Q: The target is a DUF2442 domain-containing protein from Sulfobacillus, possibly a single domain of it.

Target sequence: MHPPTRRIQRVFPIYPTYLLLEFDTGEYRIADFSAEVERGGKLFEPLKQWAFFRQVQVDEDQISIVWPNGLDVDPGVLYVESKPITIRQLMES

Starting nanobody, numbered sequentially along the chain: QVQLVESGGGLVQVGGSLRLSCVVSGSVSSIYYIGWYRQAPGKRREMVADIFNDGSTNYAGSVKGRFTISRDNAKKTSYLQMNNVKPEDTGVYYCRLSGSPSYWGQGTQVTVSS

This is the structural model for those sequences.
């Protein structure tokens, strides 16, 4: 399956290693970075610290999410690998 | 470590052709797709084309029919053939290896002159 070409509007870090993603279509999805963080490595190891993880930003072109260490993730990949979530599910948790 | 190097940019006349290359090096045994993006002065980077490991492709509407993306898996290289270029094709062209993480090349300048 092809990842769709998507711009991302907003990213909201959720403790300890989740991201709530708002895509340009208005769709919300949740991404789980726990496996990447456990695996670590130069780019992902800093994400073990919540203070660093929560510094994620959408780049000004809305075609990446980025962390201060240069870690870059494509919104199309996030779309395919994340799970859809509804406003009702968010309100009931 | 993964590195992407673009080449082939330069000056091209309106209506002309230019071929860009993106060579991927490093530990990339499972590349899923390579994309080409471009950025004109004062504008956001935009996707131009991408190509997946199964050979399937996507194109931005503004380049469809004029640009062709291809890949050579043995050489870990993607090509962007730009035909019938227009002034609006001027910009810095970047290749991107998409994934988590994703990686960008440093870009190659394409300038379309009349």
């Amino acid at each position: 399956m092809h990842p769709p070409t998507r711009r991302i509007q907003r990213v909201f870090p959720i403790y300890p290693t989740y991201l709530l993603l708002e895509f340009d279509t208005g769709e919300y999805r949740i991404a789980d970075f726990s496996a990447e963080v456990e695996r670590g490595g130069k780019l992902f190891e800093p994400l073990k610290q919540w203070a660093f993880f929560r510094q994620v930003q959408v780049d000004e072109d809305q075609i990446s999410i980025v962390w201060p260490n240069g870690l870059d993730v494509d919104p199309g990949v996030l779309y395919v690998e994340s799970k859809p979530i509804t406003i009702r599910q968010l309100m009931e948790s | 470590q993964v590195q992407l190097v673009e080449s082939g940019g330069g000056l091209v006349q309106v209506g002309g052709s230019l071929r860009l290359s993106c060579v991927v090096s490093g530990s990339v045994s499972s590349i899923y797709y390579i994309g080409w993006y471009r950025q004109a002065p004062g504008k956001r980077r935009e996707m131009v084309a991408d190509i997946f490991n199964d050979g399937s492709t996507n194109y931005a509407g503004s380049v469809k029919g004029r640009f062709t993306i291809s890949r050579d898996n043995a050489k870990k290289t993607s090509y962007l053939q730009m035909n019938n270029v227009k002034p609006e094709d001027t910009g810095v062209y970047y290749c991107r290896l998409s994934g988590s993480p994703s990686y960008w090349g440093q870009g190659t300048q394409v300038t379309v002159s009349s």

A: Structures and outcomes alike are computed predictions, with nothing measured in a lab.

Q: What's the likely effect of Phe52 to Tyr in the binder's CDR2?

A: Likely a loss in binding. Phe52 rests against target His2 and Pro3. Tyrosine keeps the His2 contact and hydrogen-bonds to the Pro3 backbone, but no longer packs against Pro3. Binder Tyr33 also loses its Pro3 contact and its hydrogen bond to target Asp74, which may outweigh the new bond. The starting design remains the parent sequence.

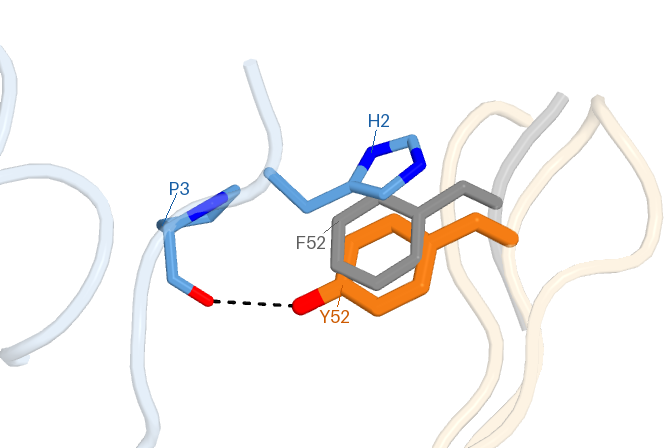
Phe52 to Tyr beside target His2 and Pro3, with the old side chain gray, the new one orange and the target blue. Dashes in these pictures mark polar contacts in a single prediction; a bond that most other predictions lack is treated as absent in the text.

Q: Evaluate Phe52 to Tyr and Ser56 to Tyr in CDR2, with Ser102 to Glu in CDR3: better binder, worse binder, or equivalent?

A: A much worse predicted binder, with no reliable placement on the target. In the parent, Ser56 hydrogen-bonds to target His2, and Ser102 to target Asp72. Glutamate could repel that aspartate, and two tyrosines could crowd His2, but their effects cannot be separated.

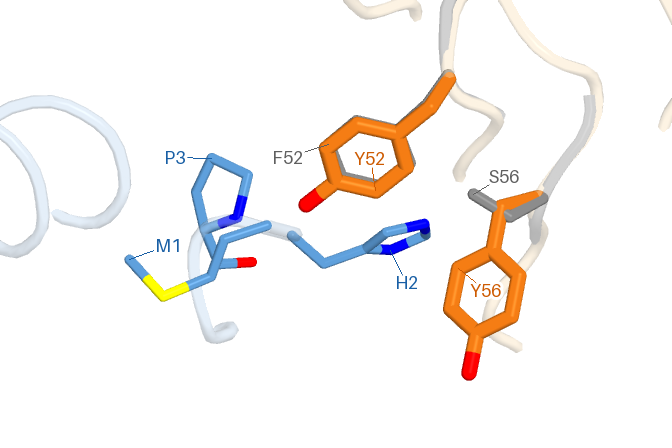
Phe52 to Tyr and Ser56 to Tyr near target Met1, His2 and Pro3, overlaid on the parent's pose.

Q: Can you tell me whether Ser56 to Tyr, with Arg96 to His and Ser98 to Met in CDR3, improves or worsens binding?

A: It is predicted to worsen it greatly, leaving the binding position uncertain. Arg96 forms salt bridges with target Asp72 and Asp74, and hydrogen-bonds to Ser64 and the Ile63 backbone. Shorter, mostly uncharged histidine is unlikely to do all that. The hydroxyls of binder Ser56 and Ser98, partners of target His2 and Asp74, also disappear.

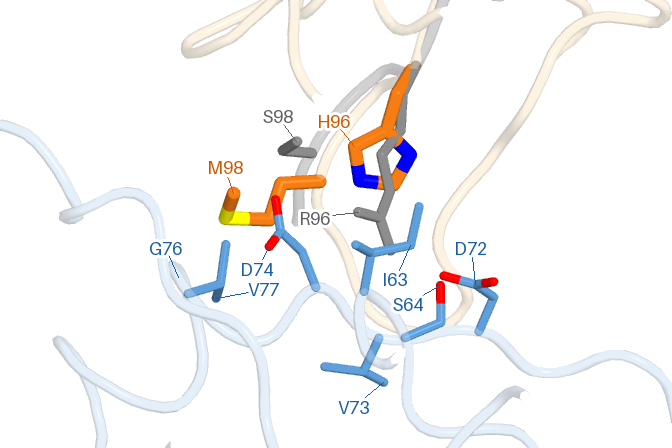
Arg96 to His and Ser98 to Met near target Ile63, Ser64, Asp72 and Asp74, overlaid on the parent's pose.

Q: Evaluate how Phe52 to Gly, Asp54 to Glu and Arg96 to Asn affect this binder compared with the parent sequence.

A: It probably underperforms the parent. Gly52 only grazes target His2, and position 54 loses its faint contact there, although binder Tyr33 and Asp50 now engage that histidine. Asn96 makes no lasting contact, and Ser98 loses its hydrogen bond to target Asp74. The missing salt bridges are a plausible cause, though not an isolated one.

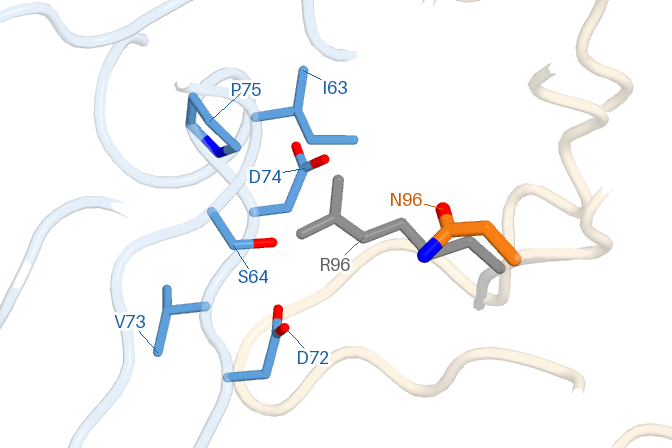
Arg96 to Asn near target Ile63, Ser64, Asp72 and Asp74.

Q: What's the likely effect of Ser29 to Pro in CDR1, with Phe52 to Ser and Asn53 to Ser in CDR2?

A: Likely a gain in binding. Positions 29 and 53 have no persistent target contact before or after, and Ser52 gives up the ring's packing on target His2 and Pro3. Binder Asp50 and Asn58 pick up His2 contacts, while Ser56 loses its hydrogen bond there. Ser102 trades some hydrogen bonding to target Asp72 for packing. These exchanges do not clearly explain the gain. This candidate becomes the parent.

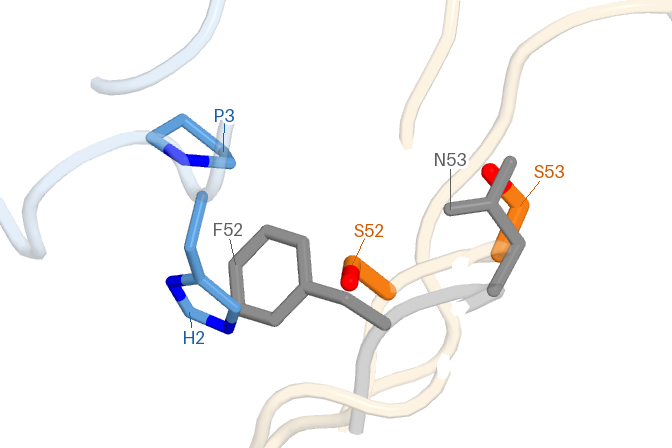
Phe52 to Ser and Asn53 to Ser near target His2 and Pro3.

Q: Evaluate Ser98 to Tyr, Pro101 to Ala and Ser102 to Tyr, all in CDR3: better, worse, or equivalent?

A: Much worse in the prediction, with no dependable docking. In the parent, Ser98 hydrogen-bonds to target Asp74, Pro101 lies against Leu43, Phe44 and Leu71, and Ser102 pairs backbone to backbone with Asp72. Two large rings may not fit where serines sit so close to the target.

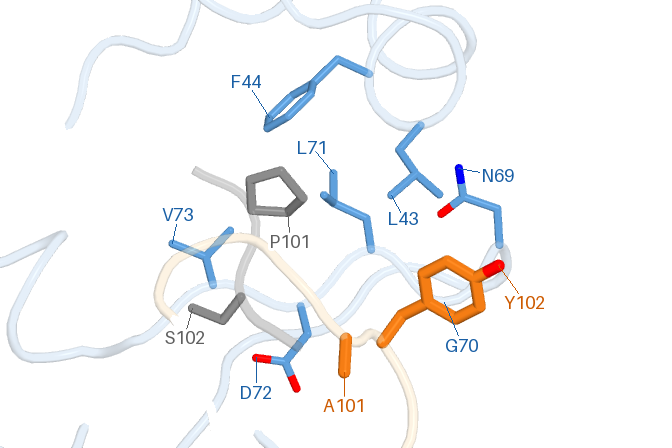
Ser102 to Tyr and Pro101 to Ala near target Leu43, Phe44, Leu71 and Asp72, overlaid on the parent's pose.

Q: Can you tell me whether Ser98 to Val with Pro101 to Ala improves or worsens binding?

A: It is predicted to improve it. Val98 still packs against target Asp74, without serine's hydrogen bond. Ala101 keeps only the contact with target Phe44, which binder Ser100 now joins. Binder Ser102 regains a hydrogen bond to Asp72 and Tyr33 reaches His2, while Met47 and Asn58 lose contacts. Removing proline's constraint may let the loop settle better, but neither substitution can be credited alone. Both carry forward.

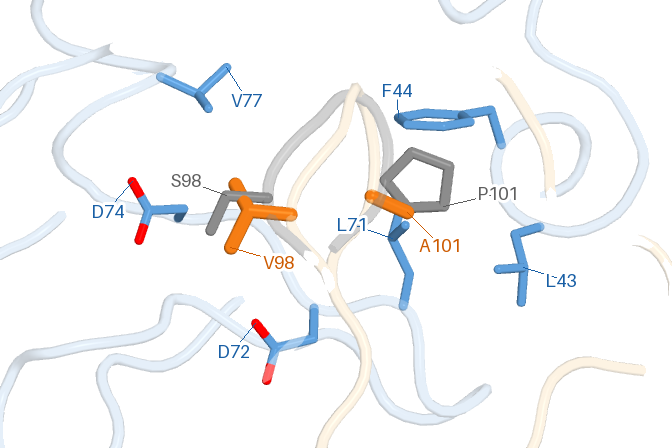
Pro101 to Ala and Ser98 to Val near target Leu43, Phe44, Leu71 and Asp74.

Q: Evaluate how Asp50 to Gly in CDR2, with Val98 to Tyr and Gly99 to Tyr in CDR3, affects the binder compared with the parent.

A: It probably underperforms by a wide margin, and its orientation is unresolved. Glycine cannot keep Asp50's side-chain bond to target His2. The tyrosines add considerable bulk where Val98 meets target Asp74 and Gly99 brushes Val77, so crowding may contribute.

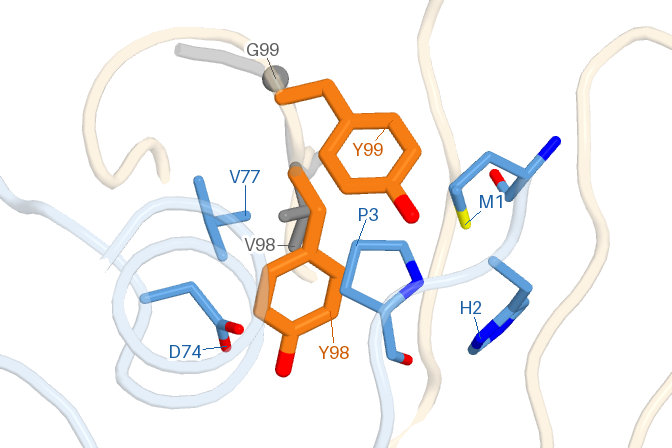
Val98 to Tyr and Gly99 to Tyr near target Pro3, Asp74 and Val77, overlaid on the parent's pose.

Q: What's the likely effect of Tyr32 to Pro in CDR1?

A: Likely no real change. In the parent, Tyr32 lies against target Pro3 and Val77 and hydrogen-bonds to Glu81. Proline keeps none of this, and binder Trp104 loses a bond to target Ser64. Binder Tyr33 gains packing and a hydrogen bond with target Met1, which may compensate. The parent keeps Tyr32.

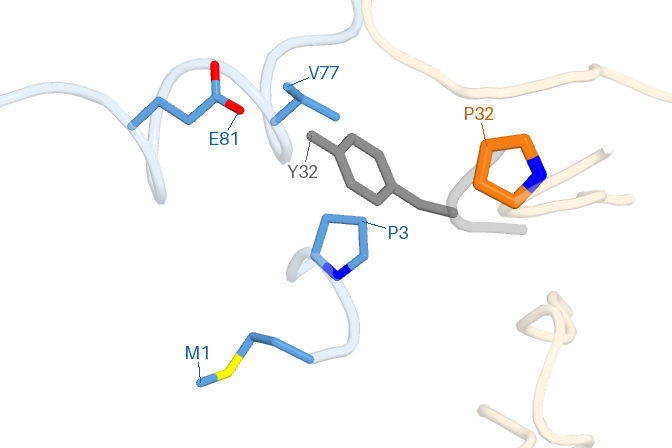
Tyr32 to Pro near target Met1, Pro3, Val77 and Glu81.

Q: Evaluate Ser52 to Tyr: better, worse, or equivalent?

A: A better predicted binder, and the new parent. Where serine only skims target His2, tyrosine packs against His2 and Pro3 and hydrogen-bonds to the Pro3 backbone. Binder Asp54 and Ser56 bond to His2, replacing contacts from Asp50 and Tyr33, and Tyr33 bonds to target Asp74. In the first candidate, Tyr52 lacked the Pro3 packing and Tyr33 lost that bond, so tyrosine's value seems to depend on the surrounding loops.

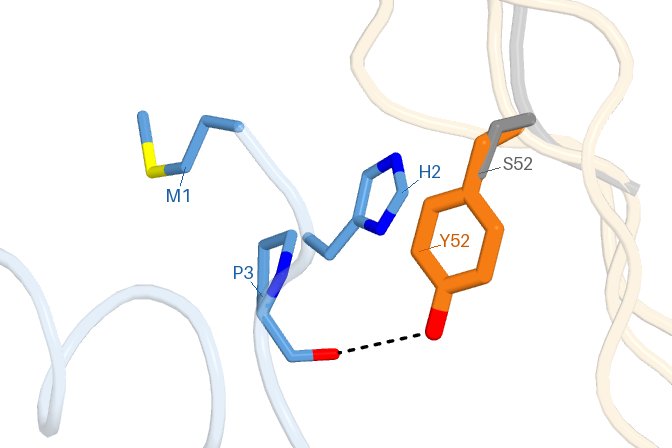
Ser52 to Tyr beside target Met1, His2 and Pro3.

Q: Can you tell me whether Tyr52 to Trp with Arg96 to Asp improves or worsens binding?

A: It is expected to worsen it sharply, and no convincing complex emerges. Tryptophan is bulkier and lacks tyrosine's hydroxyl for bonding to the target's Pro3 backbone. Asp96 puts a negative charge where arginine bridges target Asp72 and Asp74, making repulsion a likely contributor.

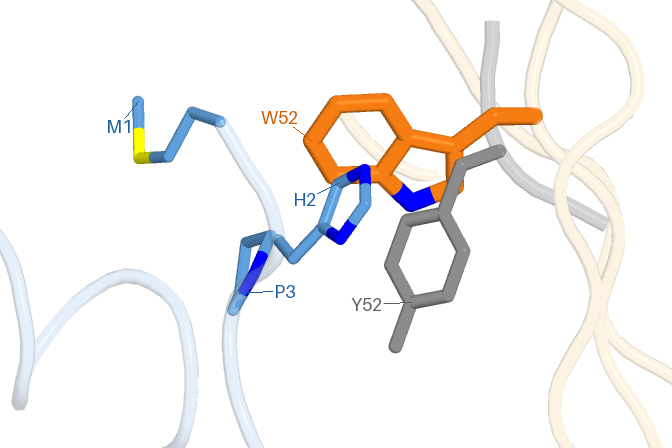
Tyr52 to Trp near target Met1, His2 and Pro3, overlaid on the parent's pose.

Q: Evaluate how Arg96 to Gln with Ser102 to Tyr affects the binder compared with the parent.

A: It probably falls far below the parent, with no trustworthy placement. Glutamine can hydrogen-bond but cannot form salt bridges, and tyrosine may be too large for serine's spot beside target Asp72. Both substitutions alter partners of that one aspartate.

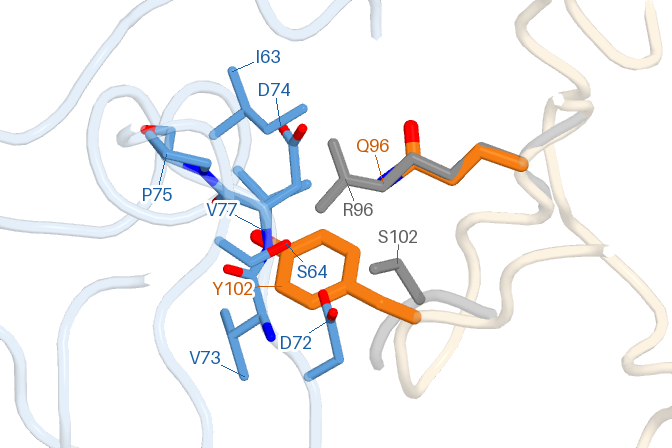
Ser102 to Tyr and Arg96 to Gln near target Ser64, Asp72 and Asp74, overlaid on the parent's pose.

Q: What's the likely effect of Arg96 to Leu alone?

A: Likely a large loss in binding, leaving the docking uncertain. Leucine offers neither a charge for target Asp72 and Asp74 nor side-chain hydrogen bonds for Ser64 and the Ile63 backbone. With nothing else changed, this isolates the arginine's importance.

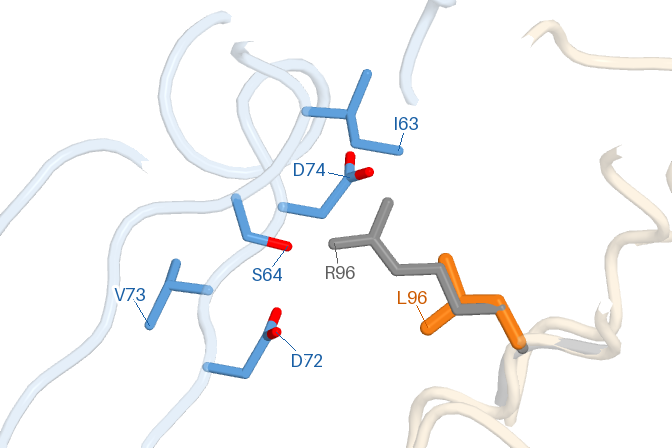
Arg96 to Leu near target Ile63, Ser64, Asp72 and Asp74, overlaid on the parent's pose.

Q: Evaluate Val98 to Ile with Ser102 to Asn: better, worse, or equivalent?

A: A far worse predicted binder, without a credible binding position. Each side chain grows only modestly, but in the parent Val98 already presses against target Asp74 and Ser102 is hydrogen-bonded to Asp72. At least one of these sites appears to have little spare room.

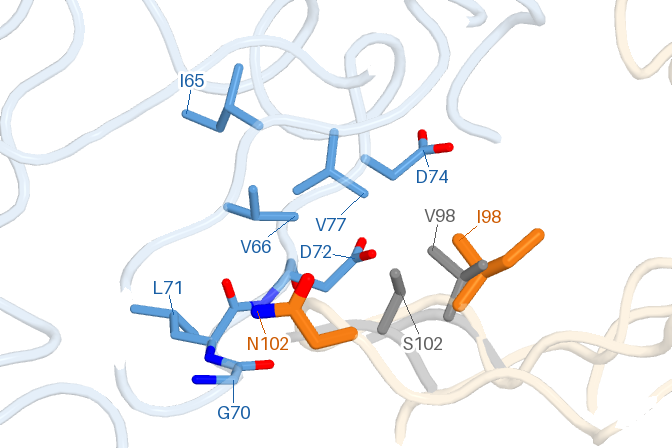
Ser102 to Asn and Val98 to Ile near target Leu71, Asp72, Asp74 and Val77, overlaid on the parent's pose.

Q: Can you tell me whether Tyr52 to Ala, Asp54 to Glu and Ala101 to Asp improve or worsen binding?

A: They are predicted to worsen it greatly, and the placement becomes unreliable. Ala52 removes the ring from target His2 and Pro3, Glu54 lengthens a hydrogen-bond partner of His2, and Asp101 brings charge to hydrophobic target Phe44. Since an earlier parent tolerates a small residue at 52, ring loss may not be the whole explanation.

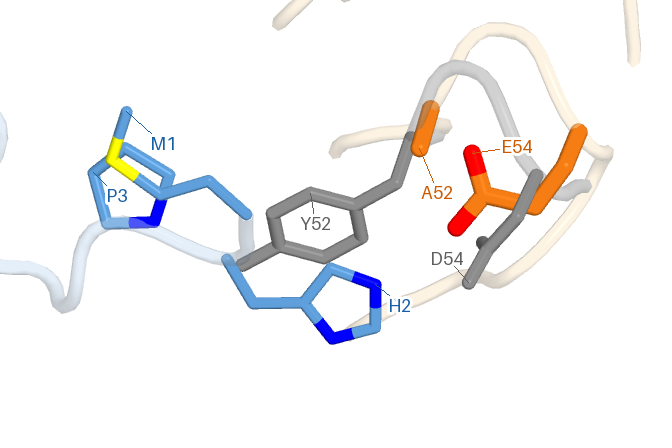
Tyr52 to Ala and Asp54 to Glu near target Met1, His2 and Pro3, overlaid on the parent's pose.

Q: Evaluate how Tyr52 to Phe, Ser56 to Ala and Ser102 to His affect the binder compared with the parent.

A: It probably underperforms badly, with no well-defined complex. The first two substitutions remove hydroxyls that bond to target Pro3 and His2. The third again enlarges the residue beside target Asp72, a feature of several candidates with large predicted losses, though never on its own.

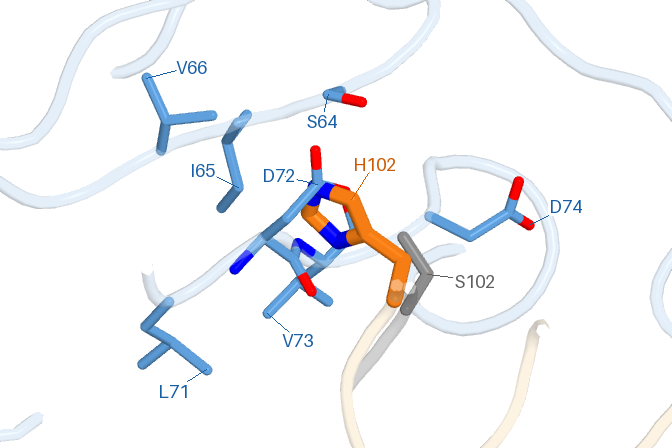
Ser102 to His near target Ser64, Leu71, Asp72 and Asp74, overlaid on the parent's pose.

Q: What's the likely effect of Asn58 to Asp in CDR2?

A: Likely no real change. Asn58 makes only glancing contact with target Thr5, and aspartate makes no consistent contact, so there seems little to gain or lose. The parent stays as it is.

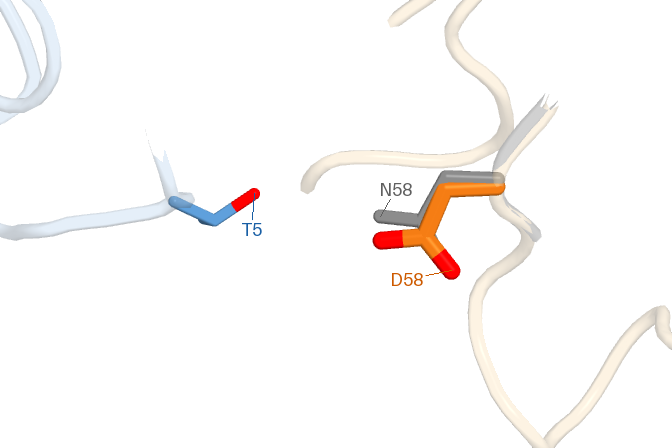
Asn58 to Asp near target Thr5.

Q: Which design comes out best overall?

A: The one carrying Ser29 to Pro, Phe52 to Tyr, Asn53 to Ser, Ser98 to Val and Pro101 to Ala. It is predicted to bind far better than the start, with a confidently modelled interface.

Final sequence: QVQLVESGGGLVQVGGSLRLSCVVSGSVPSIYYIGWYRQAPGKRREMVADIYSDGSTNYAGSVKGRFTISRDNAKKTSYLQMNNVKPEDTGVYYCRLVGSASYWGQGTQVTVSS

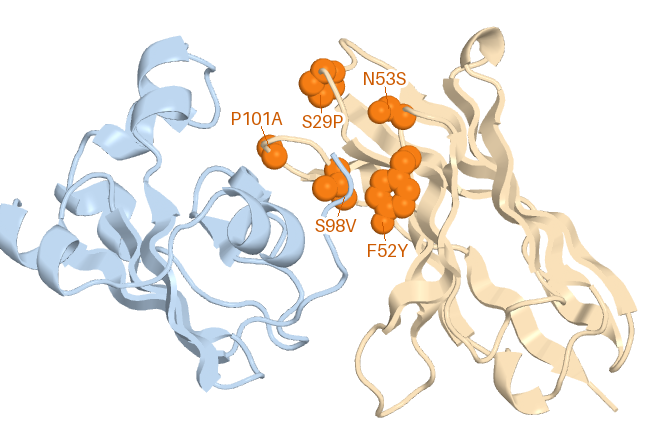
The whole final complex, with the target pale blue, the binder pale orange and side chains that differ from the start as orange spheres.

Q: What does this target want from a binder?

A: The predictions most clearly favor arginine at binder position 96, bridging target Asp72 and Asp74. Around it they favor compact CDR3 residues: Val98 against target Asp74, Ala101 against Phe44 and Ser102 bonded to Asp72, though the evidence for these comes from combined substitutions.

At the target's His2 and Pro3, they favor binder Tyr52 once the other changes are in place, with Asp54 and Ser56 as polar partners for His2 and Tyr33 linking Pro3 and Asp74. Binder positions 32 and 58 tolerate the substitutions tried.

The framework supplies further modelled contacts that no candidate tests. Binder Arg45 pairs with target Asp59 and Asp61, Arg44 bonds to Gln62, and Tyr37 and Trp104 pack against Ile63.

The predictions argue against replacing Arg96 and, less directly, against enlarging binder positions 98, 99 or 102, or placing negative charge beside the target's Asp72, Asp74 or Phe44.